# Editing a nanobody against the NADH:ubiquinone oxidoreductase 24 kD subunit

The target was the NADH:ubiquinone oxidoreductase 24 kD subunit from the Terrabacteria group.

Target sequence: MTKENLYLCMGSACHQLGVYEVLPQLQELITRYDLEDKIELKGSFCLETCSVGIVMKFKEKVFTKINPENIETKFQEEILPSILAVVQ

Starting nanobody, numbered sequentially along the chain: QVQLAETGGGLVQPGGARTLSCAASESISSLAFLGWYRQAPGKPRELVAEISSDGETRYGDSLKGRFTISRDNAANTVNLQMNNLAPEDTALYYCNALRMSGDSLSFYWGQGTQVTVSS

All structures and binding effects described here were computed, not measured.

## CDR1, CDR2 and the CDR3 contacts

The first mutant was p.Ala32Val/p.Arg58Leu/p.Ser106Asp. In the starting binder, Ala32 grazed target Phe45, Arg58 lay against target His15 and Tyr20, and Ser106 hydrogen-bonded to target Lys42. Incorporating these edits was predicted to leave affinity about the same, so the starting design remained the incumbent, the best so far.

The pose shifted. Val32 grazed target Met10, Leu58 brushed target His15, Gln16 and Gly18, and Asp106 had no stable partner. Binder Phe33 traded target Phe45 for Met10, Val19 and Tyr20, while binder Tyr37 and Arg45 left target Pro24. Gains and losses may have cancelled.

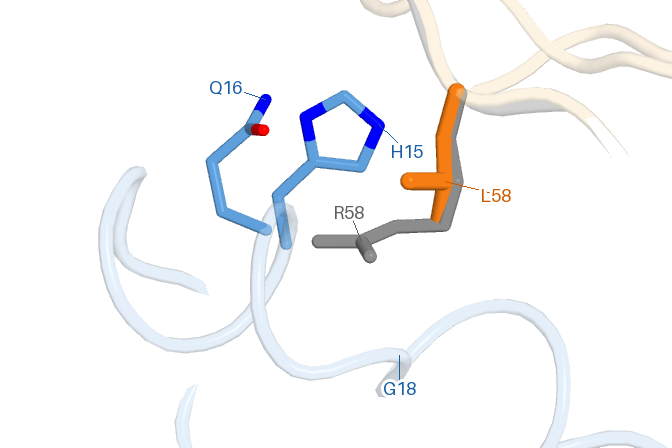
The p.Arg58Leu edit near target His15, Gln16 and Gly18, with the old binder laid onto the new pose (old side chain gray, new orange, target residues blue). These views use one predicted model apiece and draw its polar contacts as dashes; some don't hold up in repeat predictions, and the text doesn't count them.

In p.Phe33Trp/p.Leu105Ile, the replaced Phe33 had rested on target His15 and Phe45. Leu105 had contacted target Met10, Gly43 and Phe45, forming a backbone-to-backbone hydrogen bond with Gly43. The prediction was that this pair weakened binding. No reliable pose emerged, so poor fit of the larger ring or the β-branched isoleucine was only a possibility.

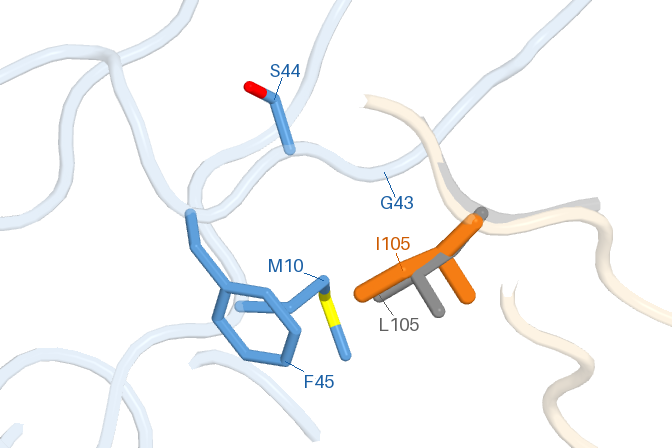
The p.Leu105Ile edit beside target Met10, Gly43, Ser44 and Phe45.

The mutant p.Phe33Ser/p.Ser104Glu/p.Leu105Asn changed the same residues along with Ser104, which lay against target Lys42. It was a large loss for predicted binding and could not be placed reliably. Removing nonpolar cover from target Phe45 was a plausible cause.

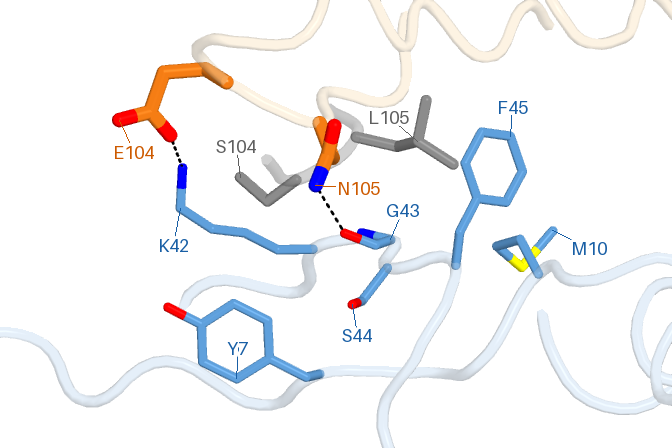
The p.Ser104Glu/p.Leu105Asn edits near target Tyr7, Met10, Lys42 and Phe45.

Next, p.Ala32Val was tried alone, replacing the alanine that grazed target Phe45. Incorporating it was not expected to alter affinity appreciably. The pose again shifted, with Val32 brushing target Met10. Binder Phe33 exchanged target Phe45 for Tyr20, binder Tyr37 hydrogen-bonded to that tyrosine's backbone, and binder Leu47 reached target Glu21. Binder Tyr37 and Arg45 lost target Pro24, perhaps offsetting these gains.

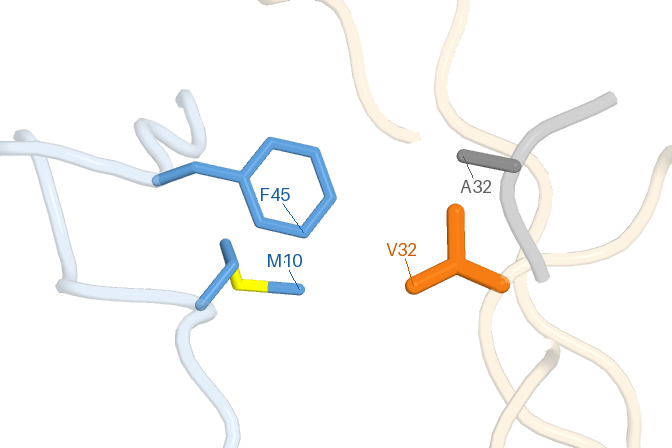
The p.Ala32Val edit with target Met10 and Phe45.

## CDR3 and the surface around target Leu23

The mutant p.Phe33Tyr/p.Phe107Tyr added hydroxyls to Phe33, beside target His15 and Phe45, and to Phe107, which spanned target Met10, Leu23, Leu41, Lys42 and Gly43. The calculation suggested that these edits weakened binding. The pose was uncertain, but burying either hydroxyl without a partner could have been costly.

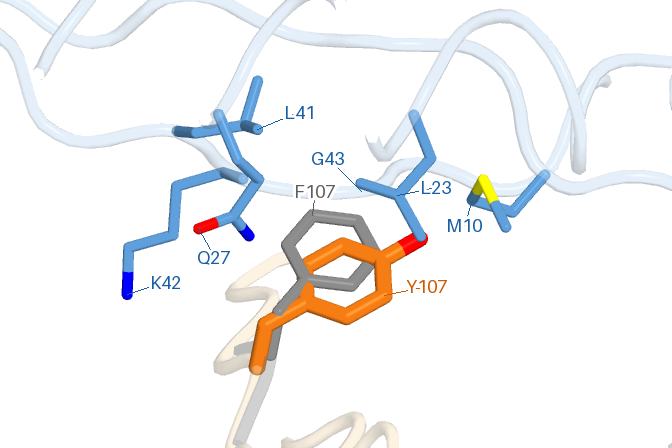
The p.Phe107Tyr edit, laid onto the earlier design's pose, near target Met10, Leu23 and Lys42.

In p.Ala32Tyr/p.Ser104Arg/p.Phe107His, the same Phe107 was replaced together with Ala32 and Ser104, neighbours of target Phe45 and Lys42 respectively. The combination was a large loss for modelled binding and gave no dependable pose. Histidine may have been too polar for its site, or arginine may have repelled the target lysine.

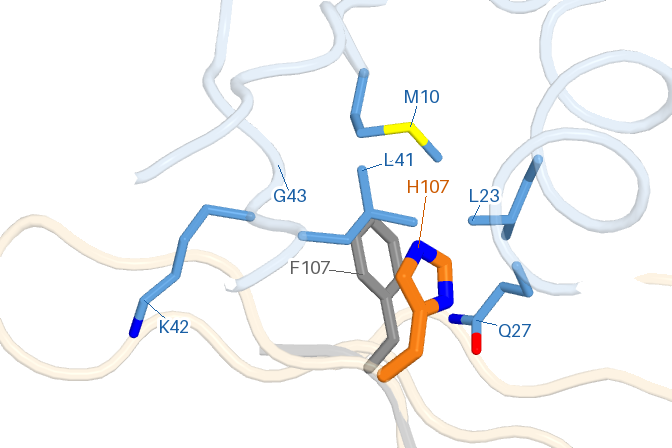
The p.Phe107His edit, laid onto the earlier design's pose, near target Met10, Leu23 and Leu41.

The mutant p.Leu31Ile/p.Met100Gln/p.Phe107Val altered Leu31, which had no lasting target contact, Met100, which rested on target Phe45, and the broadly engaged Phe107. Incorporating these edits was predicted to boost affinity, and the mutant became the incumbent.

Ile31 still lacked a partner, Gln100 only grazed target Phe45, and Val107 kept just target Leu23 and Lys42. Binder Ala32, however, now settled against target Phe45. The mostly thinner contacts did not explain the gain, and no single edit could be credited.

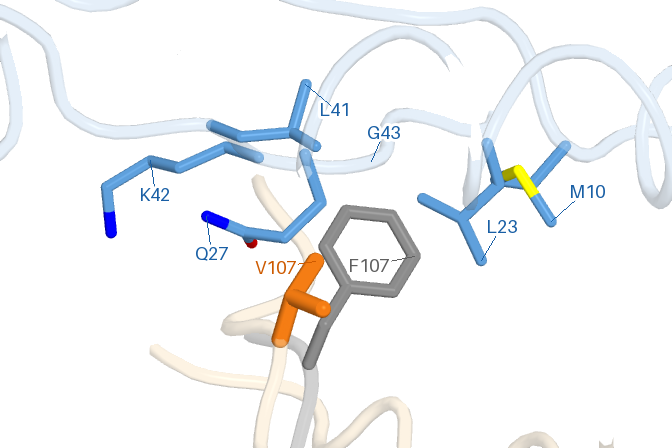
The p.Phe107Val edit near target Met10, Leu23, Leu41 and Lys42.

The single edit p.Asn96Asp replaced an amide that lightly touched target Leu23. The prediction was that it greatly weakened binding. No trustworthy pose resulted. Because aspartate nearly matches asparagine in size, the likely cause was a charge near nonpolar surface or the loss of a hydrogen-bond donor supporting CDR3.

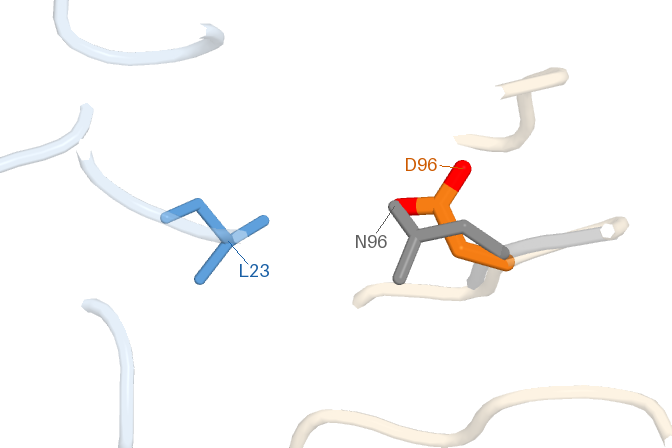
The p.Asn96Asp edit beside target Leu23.

## Around target Tyr20, Lys42 and Phe45

The pair p.Arg58Leu/p.Ser106Asp was then tried on the incumbent, where Arg58 lay against target His15 and Tyr20 and Ser106 only brushed target Lys42. It was a gain for predicted binding, and both edits were carried forward.

Leu58 rested on target Tyr20, and Asp106 formed a salt bridge with target Lys42. Either the nonpolar contact with the ring or the polar pairing could have helped. Neither had formed in the first mutant, which suggested that the surrounding sequence mattered.

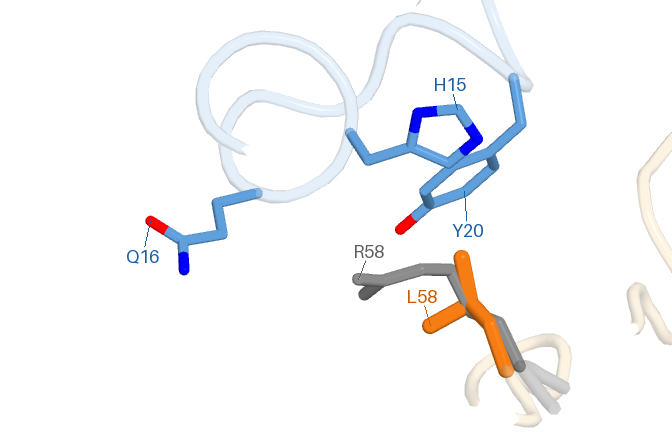
The p.Arg58Leu edit with target His15, Gln16 and Tyr20.

The edit p.Ala32Tyr enlarged the alanine lying against target Phe45. Incorporating it left computed affinity about the same, and it was not kept. Tyr32 contacted the same phenylalanine, so its extra bulk apparently added little.

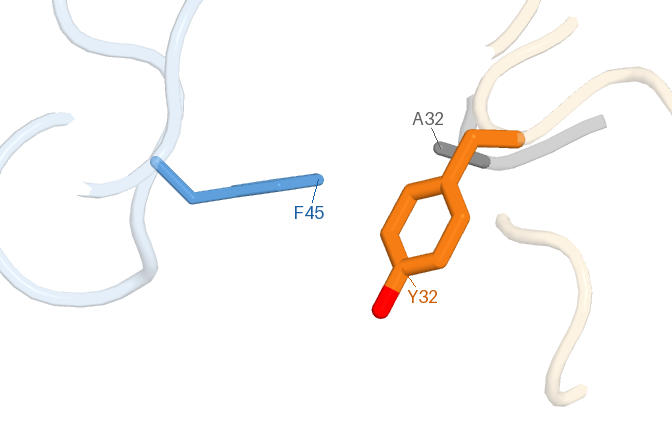
The p.Ala32Tyr edit beside target Phe45.

In p.Asp106Phe/p.Val107Trp, aromatic rings replaced the aspartate paired with target Lys42 and the valine touching target Leu23 and Lys42. This was a severe loss for predicted binding, with no reliable pose. Phenylalanine could not keep the salt bridge, and adjacent large rings may have crowded the target strand.

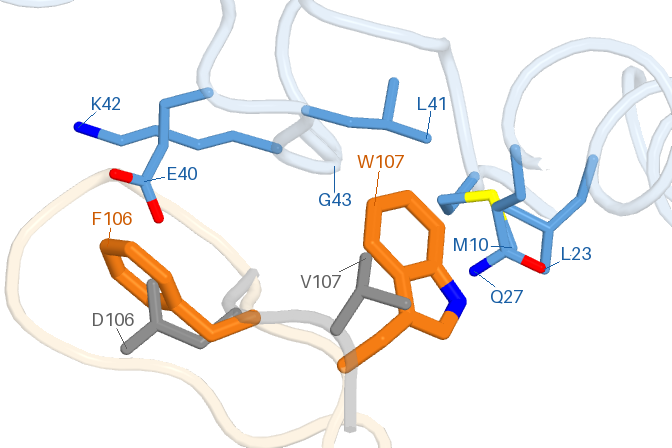
The p.Asp106Phe/p.Val107Trp edits near target Leu23, Glu40 and Lys42.

The edit p.Asp106Tyr changed only the salt-bridge partner of target Lys42. It was a loss for modelled binding. Tyr106 leaned on the lysine without a charge pair, while binder Leu105 gained target Ser44 and binder Ser104 lost target Tyr7. Packing seemed a poor substitute for a polar bond here.

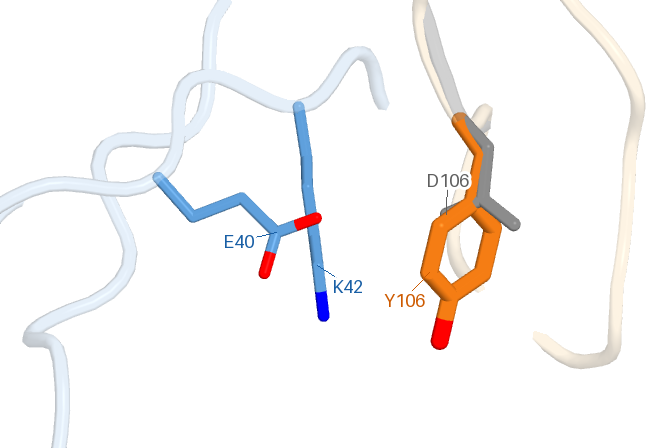
The p.Asp106Tyr edit with target Glu40 and Lys42.

The mutant p.Asn96Gln/p.Gln100Ser altered residues in light contact with target Leu23 and Phe45, respectively. Incorporating the pair was predicted to reduce affinity sharply. The pose was unresolved. Together with p.Asn96Asp, this hinted that binder position 96 was sensitive to both length and charge, although Ser100 may have contributed.

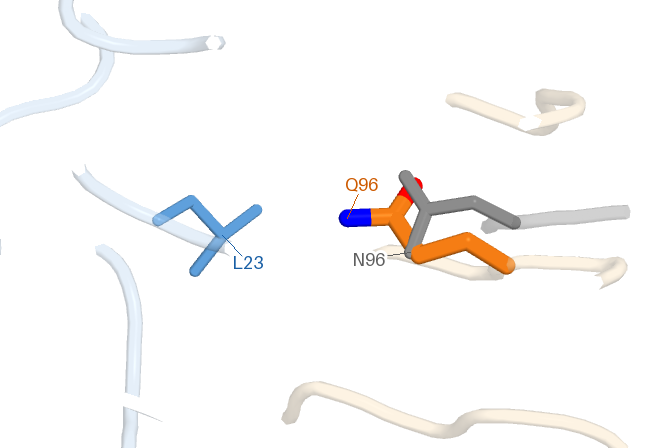
The p.Asn96Gln edit beside target Leu23.

The edit p.Asp106Asn removed the charge facing target Lys42 while preserving side-chain size. The prediction was that it left binding essentially unchanged, and the incumbent kept Asp106. Asn106 hydrogen-bonded to the lysine, suggesting that a well-placed polar partner mattered more than a full charge.

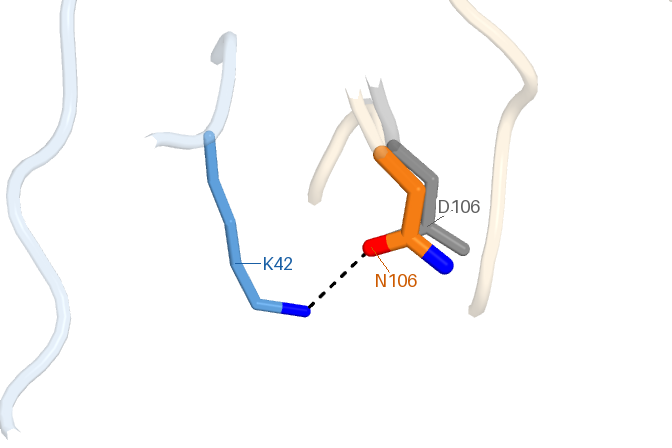
The p.Asp106Asn edit beside target Lys42.

## The patch at target Met10, Gly43 and Phe45

In p.Leu58Met/p.Asn96Tyr/p.Leu105Asn, the original residues touched target Tyr20, Leu23 (lightly), and the Met10, Gly43 and Phe45 patch, respectively. The mutant was a large loss for computed binding and could not be positioned with confidence. Earlier losses made binder positions 96 and 105 the likelier causes.

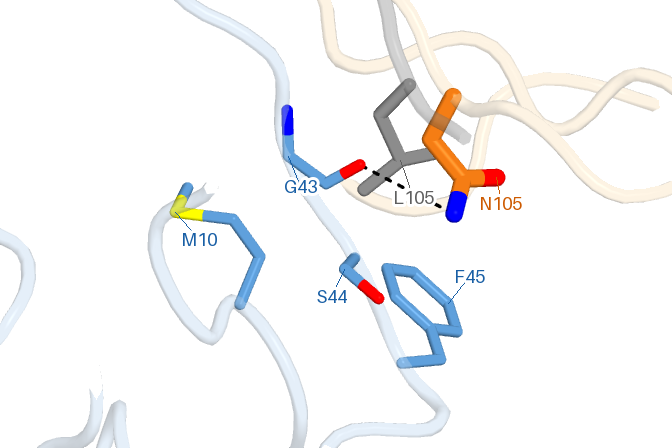
The p.Leu105Asn edit near target Met10, Gly43, Ser44 and Phe45.

The mutant p.Phe33Thr/p.Leu105His replaced the nonpolar residues that shared target Phe45 and also reached target His15 and Met10, respectively. Incorporating these edits was expected to reduce affinity greatly. No convincing pose emerged, but polar side chains again seemed ill suited to this hydrophobic surface.

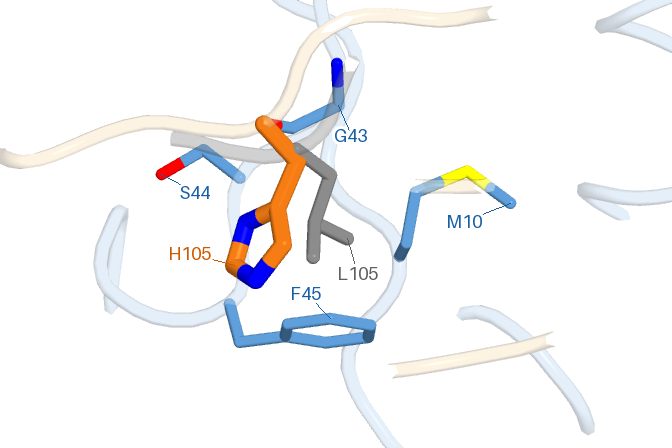
The p.Leu105His edit near target Met10, Gly43, Ser44 and Phe45.

In p.Gln100Phe/p.Ser104Tyr/p.Leu105Ile, Gln100 had grazed target Phe45, Ser104 had rested on target Tyr7, and Leu105 had covered the patch around target Gly43. The calculation indicated that these edits weakened binding markedly. The pose was unreliable. The new rings may have crowded CDR3, or isoleucine's branching may have disturbed the backbone hydrogen bond.

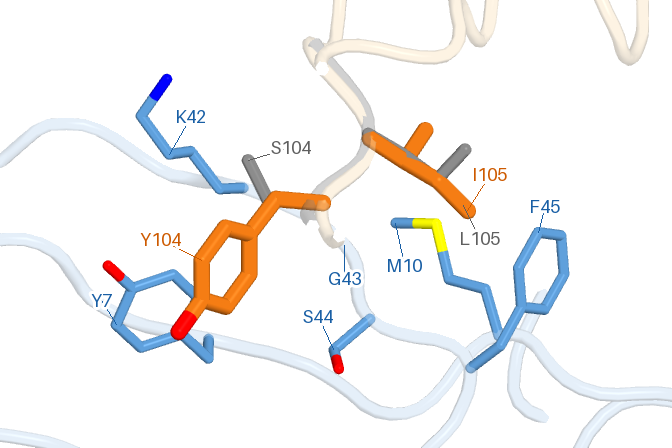
The p.Ser104Tyr/p.Leu105Ile edits near target Tyr7, Met10, Gly43 and Phe45.

The edit p.Ala32Val was tried on the current incumbent, where Ala32 lay against target Phe45. It was a gain for predicted binding and was kept. Val32 stayed on that ring, whereas in the starting background it had moved toward target Met10. Its added methyl groups probably improved the fit in a way that the much longer tyrosine had not.

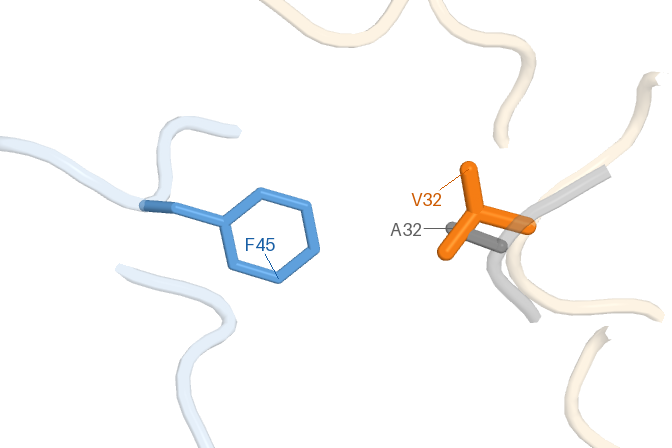
The p.Ala32Val edit beside target Phe45.

## The whole interface

The best design carried p.Leu31Ile/p.Ala32Val/p.Arg58Leu/p.Met100Gln/p.Ser106Asp/p.Phe107Val. It was predicted to bind far better than the start, with moderate confidence in the modelled interface.

Final sequence: QVQLAETGGGLVQPGGARTLSCAASESISSIVFLGWYRQAPGKPRELVAEISSDGETLYGDSLKGRFTISRDNAANTVNLQMNNLAPEDTALYYCNALRQSGDSLDVYWGQGTQVTVSS

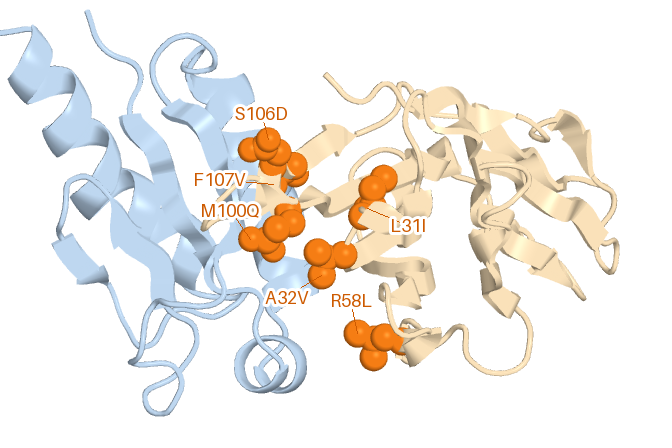
The final complex, with the target pale blue, the binder pale orange and side chains that differ from the start as orange spheres.

The predictions favored nonpolar cover for target Met10 and Phe45, supplied by binder Val32, Phe33, Leu98 and Leu105, with Leu105 also bonding to the backbone of target Gly43. At binder position 106 they favored a short polar partner for target Lys42, either aspartate or asparagine. Leu58 on target Tyr20 and a compact Val107 on target Leu23 suited the best design, although neither was tested alone. Unedited binder residues completed the interface: Glu50 hydrogen-bonded to target His15, while Tyr37, Arg45, Leu47 and Trp109 lined the target's helical surface from Tyr20 to Gln27.

The predictions argued for keeping binder Asn96, despite its slight contact, and avoiding aromatic rings at position 106. They also disfavored every mutant that replaced binder Phe33, Ser104 or Leu105, or put tyrosine, histidine or tryptophan at 107, although those edits always came in combinations. Valine at binder position 32 was favored only after other positions had changed, so a neutral edit was worth revisiting in a new background.